Target, a DUF465 domain-containing protein from Alphaproteobacteria: MPHRRISHQSLISRIATLRRRHAKIDARIDDEQRRPMPDIARLKRLKQERLGLKDAIAITRAIADRHNPDSARTG

Starting minibinder, 83 residues: DDFLDEAFEAALIAINIIMELQAGAGPGVFSVNEIRTLIARLRDYKRALERYRREHGADSEDTRFLIDLYRRLIARLEYYRAQ

Backbone model:
């Protein structure tokens, strides 16, 4: 089993980073939607990026959970 | 067990590549051949996951999640390959 202790801590740190990026994208989407004339193409790109971050968070948490069998981790 | 762990880690690698492609606005960061090779590897993993599901009773939530995720990752990479 490679990456035992370091892999779990690295995965937790990675999740935190991904959540921070997701929040920044959320804020950018909100800012654009509040403009008098929102840029539809830019909103589509931002929403696609948000979806990618959501998937990345989900799989990273699943890996972290598989490496931590003795604790119940709730996301 | 080892197979599912391997499939999870491969999916994470593919997700990271897709996020780089998305940030770079297309395949300019990666060659078409590199994207095609990754698609082929993901298809191989998806086929192995489907075989694993048939052999182990099909009700594993991890296996079901991975098969759906691989389908979505392949579709995204095919979109970027076509650009």
């Amino acid at each position: 089993m490679p990456h035992r202790r370091i892999s779990h801590q690295s995965l937790i740190s990675r999740i935190a980073t991904l959540r921070r990026r997701h929040a920044k994208i959320d804020a950018r989407i909100d800012d654009e939607q509040r403009r008098p004339m929102p840029d539809i193409a830019r909103l589509k790109r931002l929403k696609q990026e948000r979806l990618g971050l959501k998937d990345a968070i989900a799989i990273t948490r699943a890996i972290a959970d598989r490496h931590n069998p003795d604790s119940a981790r709730t996301g | 067990d080892d197979f599912l762990d391997e499939a999870f880690e491969a999916a994470l690698i593919a997700i990271n590549i897709i996020m780089e492609l998305q940030a770079g606005a297309g395949p300019g960061v990666f060659s078409v051949n590199e994207i095609r090779t990754l698609i082929a590897r993901l298809r191989d993993y998806k086929r192995a996951l489907e075989r694993y599901r048939r052999e182990h009773g099909a009700d594993s939530e991890d296996t079901r999640f991975l098969i759906d995720l691989y389908r979505r990752l392949i579709a995204r990479l095919e979109y970027y390959r076509a650009q």

The site is mostly helical. Target G52, L53, A56, A58, I59, A62 and I63 form a nonpolar stretch beside D55, with Q48 and E49 toward one end and R66 at the other. All structures and binding changes here come from computation, and none is measured.

Trial 1. I13E, M19L and Y79F on the binder: predicted binding up versus the start, which has no reliable docking arrangement. Binder L19 now rests against target G52 and L53, a plausible fit for a compact nonpolar side chain, while E13 and F79 hold no lasting contact. No single swap can take the credit. All three carry forward into the incumbent, the best design so far.

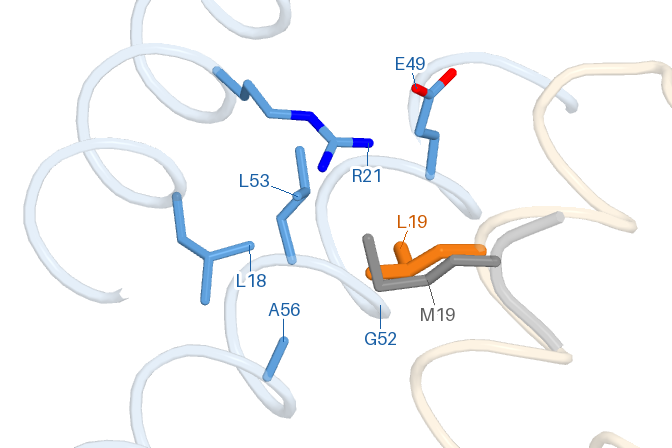
M19L, with the old side chain gray, the new one orange, and target residues including G52, L53 and A56 blue. These views use one predicted model apiece and draw its polar contacts as dashes; some don't hold up in repeat predictions, and the text doesn't count them.

Trial 2. Evaluating D5N with F79M: this binder is predicted to bind about as strongly as the incumbent. Binder position 5 trades its salt bridge to target R66 for a hydrogen bond, so a neutral polar partner may suffice. Position 79 stays disengaged. Neither swap is kept.

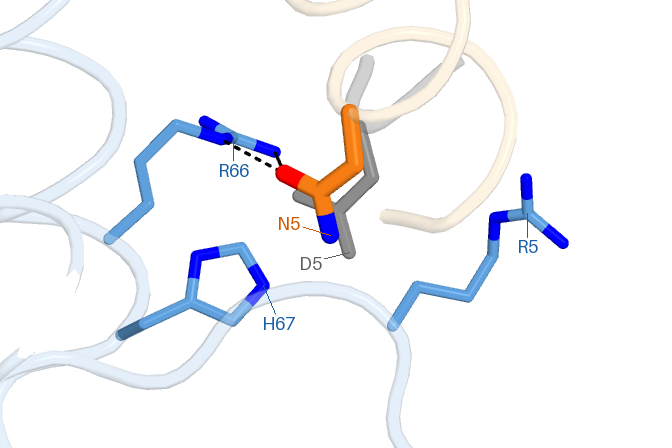
D5N beside target R5, R66 and H67.

Trial 3. Against the incumbent, L19W with Q22E is predicted to make a poorer binder, with no dependable pose. Binder L19 had covered target G52 and L53, and Q22 had leaned on target E49. Tryptophan may crowd the first spot, and glutamate may repel E49. Both are dropped.

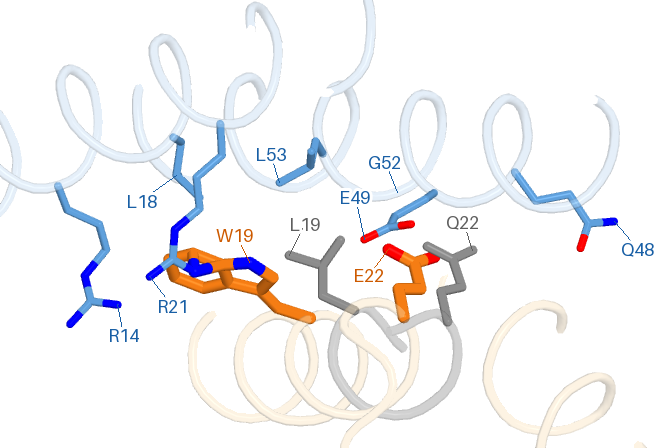
L19W and Q22E near target E49, G52 and L53.

Trial 4. Variant I15S: likely tighter than the incumbent, by prediction. Isoleucine lay against target D55, A56 and I59, whereas serine only grazes these and G52. Binder F8 and F65 also lose target I59, so the contacts do not explain the gain. Perhaps a small residue relieves crowding between the helices. S15 is kept.

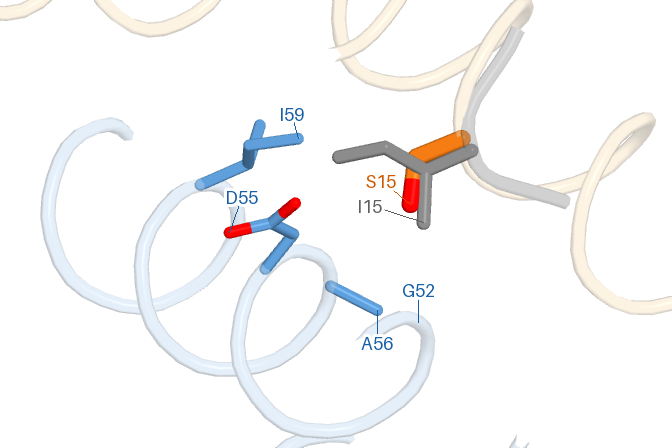
I15S facing target G52, D55, A56 and I59.

Trial 5. F8Q on the binder: computed binding roughly flat. The ring met target A62, I63 and R66; glutamine meets I59 and I63 and hydrogen-bonds to R66. Binder L19 gains target A56, while binder D62 loses its salt bridge to R66. These changes may cancel out, and F8 stays.

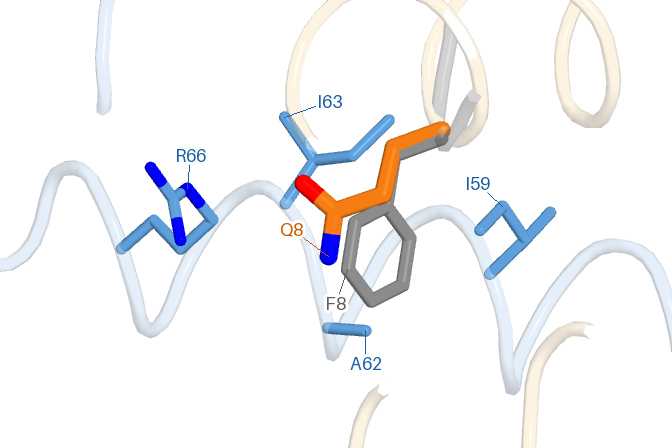
F8Q among target I59, A62, I63 and R66.

Trial 6. Evaluating L4E, A11L and S15R: this binder is predicted to bind far more weakly and cannot be placed reliably. Binder L4 had only brushed target R66, A11 target I59, and S15 the patch around target A56. Larger residues at 11 and 15 may not fit, though no swap is isolated. The incumbent stands.

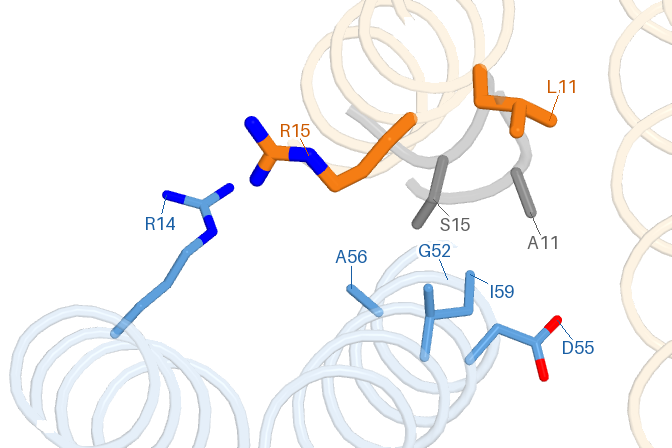
S15R and A11L, laid onto the earlier pose, with target G52, D55, A56 and I59.

Trial 7. Against the incumbent, D5E, F65V and F79L are predicted to make a much poorer binder. Binder E5 keeps the salt bridge to target R66 and adds a hydrogen bond to H67. However, binder position 65 lets go of target A58 and A62, position 79 loses its faint touch on target Q48, and binder L69 leaves target D55. Valine's short reach is a plausible cause. Nothing is kept.

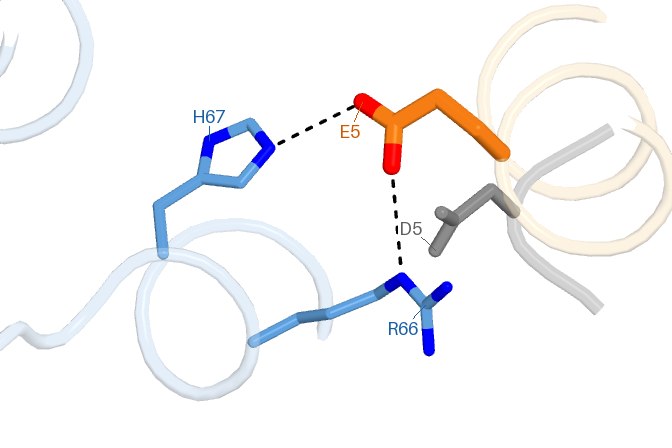
D5E beside target R66 and H67.

Trial 8. Variant A7Q with D62W: expected to be tighter than the incumbent. Binder position 62 exchanges a salt bridge to target R66 for packing across target A62, D65 and R66. Binder F8 regains target I59, L19 moves from target G52 to A56, and Q22 hydrogen-bonds to the backbone of target E49. Position 7 has no stable contact either way, so the broad tryptophan ring is the likelier contributor. Both carry forward.

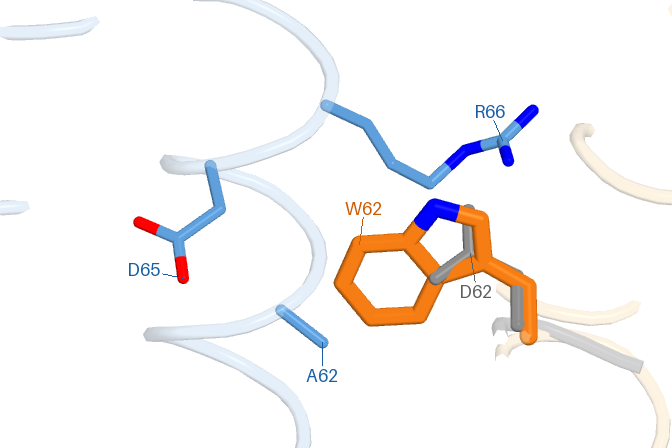
D62W with target A62, D65 and R66.

Trial 9. L4I and R72H on the binder: predicted binding sharply down. Binder I4 contacts target R66 more fully than leucine did. Binder H72 still touches target D55, but a hydrogen bond replaces the salt bridge, and packing on target I59 and A56 thins. Histidine is shorter than arginine and mostly neutral, so probably a poorer partner for aspartate. Both are dropped.

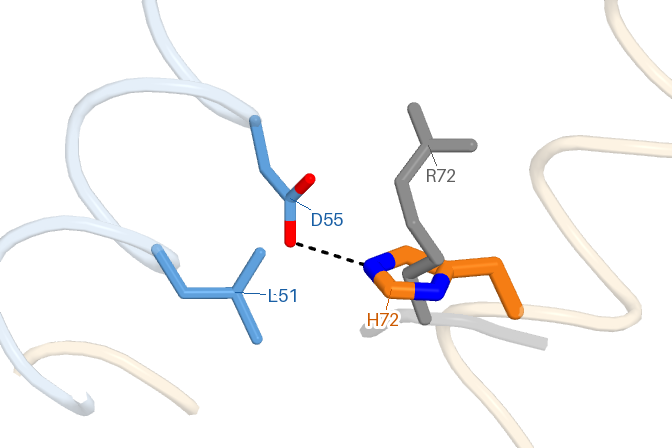
R72H near target L51 and D55.

Trial 10. Evaluating W62M with F79A: modelled binding is about as strong as the incumbent's. Binder M62 retains only target R66, and A79 keeps target Q48 but loses K44. Binder Q22 loses its bond to the target E49 backbone. New packing by binder S15, L19 and Q83, on target A56, G52 and R45 respectively, may compensate. The incumbent stays.

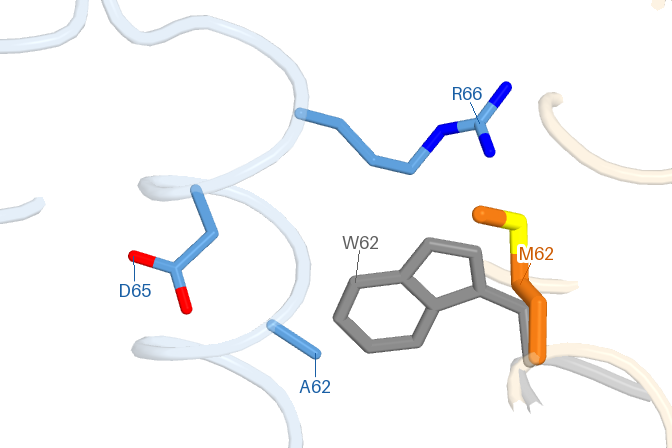
W62M with target A62, D65 and R66.

Trial 11. Against the incumbent, L12I, F65I and R72K are predicted to leave a far poorer binder, with no trustworthy pose. Previously binder L12 met target I59 and I63, F65 covered target A58, I59 and A62, and R72 paired with target D55. Each swap preserves chemical class, which suggests that shape and reach matter too. None is kept.

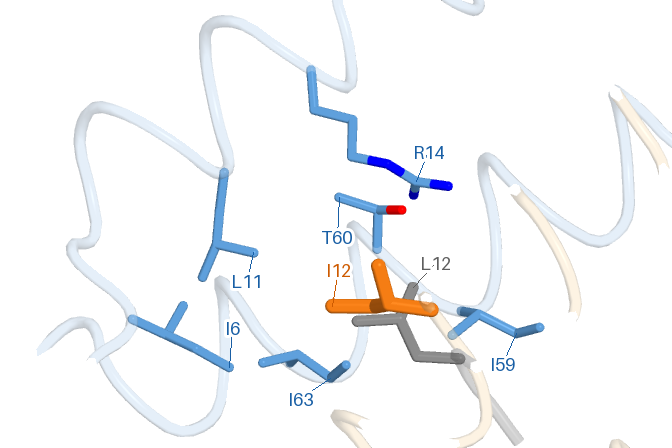
L12I among target I6, R14, I59, T60 and I63.

Trial 12. Variant S15K: computed to be far looser than the incumbent, with no settled pose. Serine had skimmed target G52, D55, A56 and I59. Lysine probably cannot fit there, despite the nearby negative charge. With the isoleucine and arginine results, this lone swap argues for a small residue. S15 stays.

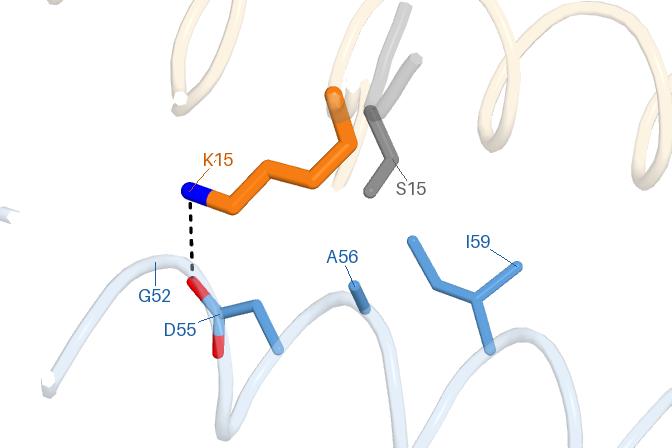
S15K facing target G52, D55, A56 and I59.

Trial 13. D5P and L69A on the binder: predicted binding down. Proline gives up the salt bridge to target R66, and alanine keeps target D55 but loses I59. The binder shifts: its F8, A11 and L12 also leave I59, while its L12, S15 and I18 pick up target I6, A56 and G52. Uncovering I59 and losing the charge pair may both cost. Neither swap is kept.

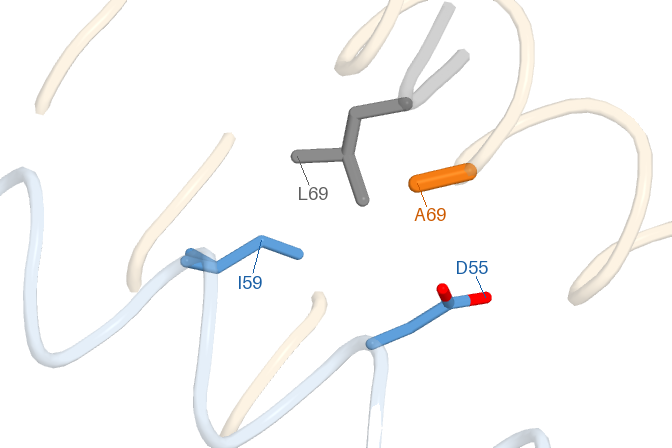
L69A near target D55 and I59.

Trial 14. Evaluating D5L, A11R and Y80L: this binder is expected to bind much more weakly, and its placement is uncertain. Binder D5 had paired with target R66, A11 sat against target I59, and Y80 grazed target Q48 and E49. Leucine cannot form that salt bridge, and arginine may be too large and polar beside I59. All are dropped.

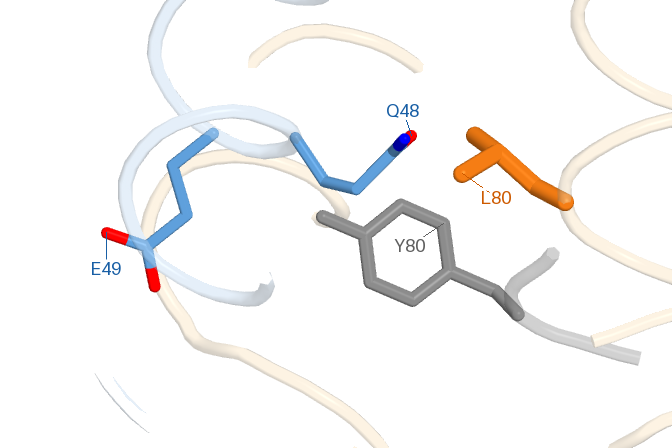
Y80L near target Q48 and E49.

Trial 15. Against the incumbent, F8Y, A11W and Q22H are predicted to make a far poorer binder, without a credible docking. Binder F8 had spanned target I59, A62, I63 and R66, A11 abutted I59, and Q22 bonded to the backbone of target Q48 and E49. Crowding at 11 would fit trials 6 and 14 too, but is never tested alone. The incumbent holds.

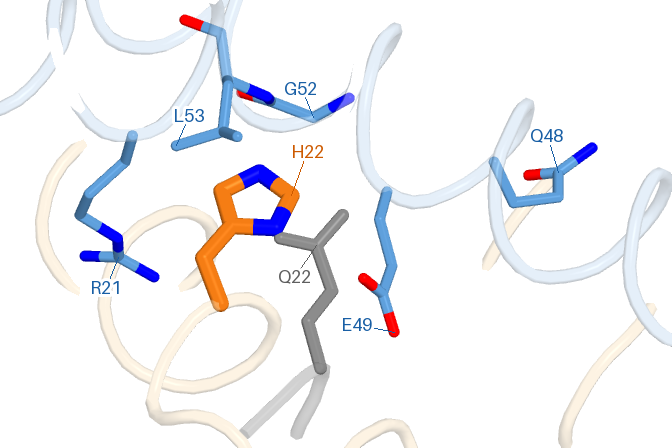
Q22H, laid onto the earlier pose, with target R21, Q48 and E49.

Trial 16. Variant F8Q, F65W and F79S: modelled as much looser. Binder Q8 keeps target I59 and I63 but loses A62 and R66. Binder W65 also loses target A62, S79 leaves target K44 and Q48, and W62 comes off target D65 and R66. F8Q was neutral in trial 5, pointing to the other swaps or to the changed surroundings with W62. Nothing carries forward.

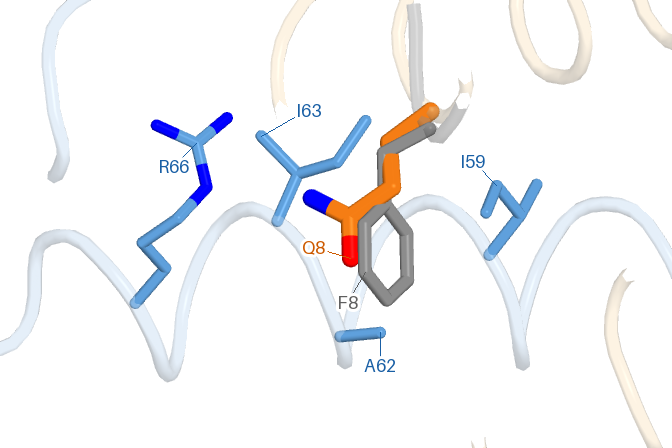
F8Q beside target I59, A62, I63 and R66.

Trial 17. L12F and I18V on the binder: predicted binding up. Binder F12 keeps target I59 and I63 and extends to I6, R14 and T60. Binder V18 just reaches target G52, where isoleucine made no lasting contact, and S15 settles against target A56. The ring seems to fill space that leucine left open, although its effect is not isolated. Both are kept.

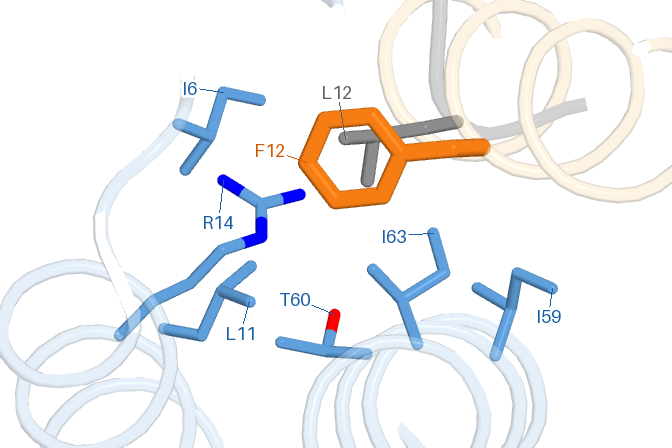
L12F among target I6, R14, I59, T60 and I63.

Trial 18. Evaluating E9K with R72V: this binder is predicted to bind far more weakly, and no reliable complex emerges. Binder E9 had rested on target H3, and R72 had formed a salt bridge with target D55. Valine offers neither charge nor reach, echoing trial 9, though K9 may contribute. Both are dropped.

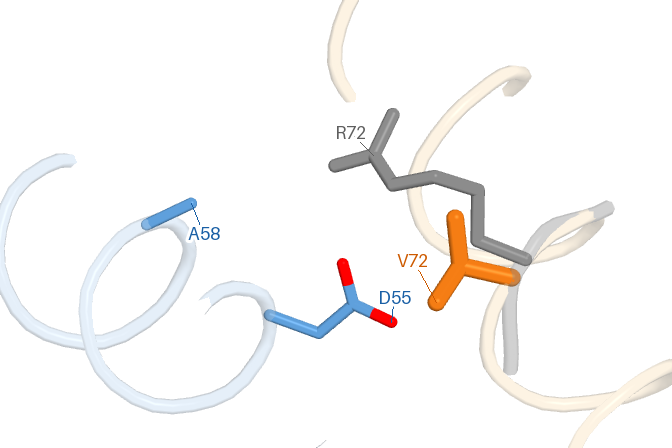
R72V, laid onto the earlier pose, with target D55 and A58.

The best design comes from trial 17 and is predicted to bind far better than the start, with a confidently modelled interface. It carries I13E, M19L, Y79F, I15S, A7Q, D62W, L12F and I18V.

Final sequence: DDFLDEQFEAAFEASNIVLELQAGAGPGVFSVNEIRTLIARLRDYKRALERYRREHGADSEWTRFLIDLYRRLIARLEFYRAQ

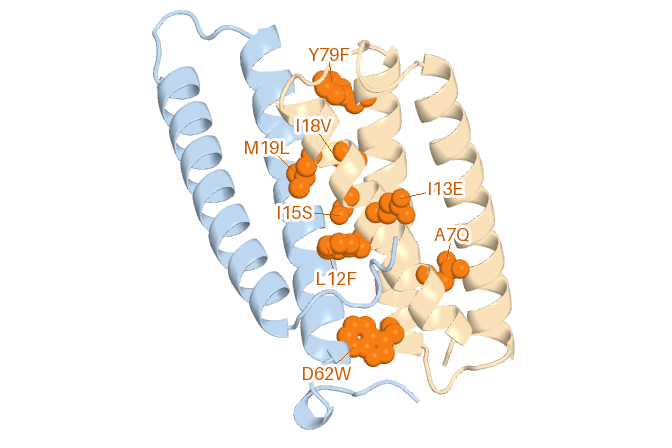
The final complex, with the target pale blue, the binder pale orange, and side chains that differ from the start as orange spheres.

The predictions favor nonpolar cover around target I59 from the binder's first and third helices: phenylalanine at 12 and 65, leucine at 69, and phenylalanine at 8, where glutamine is tolerated in one setting. Binder L19 extends this cover to target L53 and A56. Within that face they favor small residues, serine at 15 and, less certainly, alanine at 11.

Around the edge, they favor binder R72 against target D55, an acidic or polar residue at binder 5 for target R66, and tryptophan or methionine at binder 62. Binder N16, Q22 and R76 add hydrogen bonds to target R14, the E49 backbone and Q48, while binder position 79 appears permissive. The clearest thing to avoid is a long side chain at binder 15. On the evidence of combined swaps, the predictions also disfavor bulk at 11 or 19, trimming L69, and replacing F65 or R72.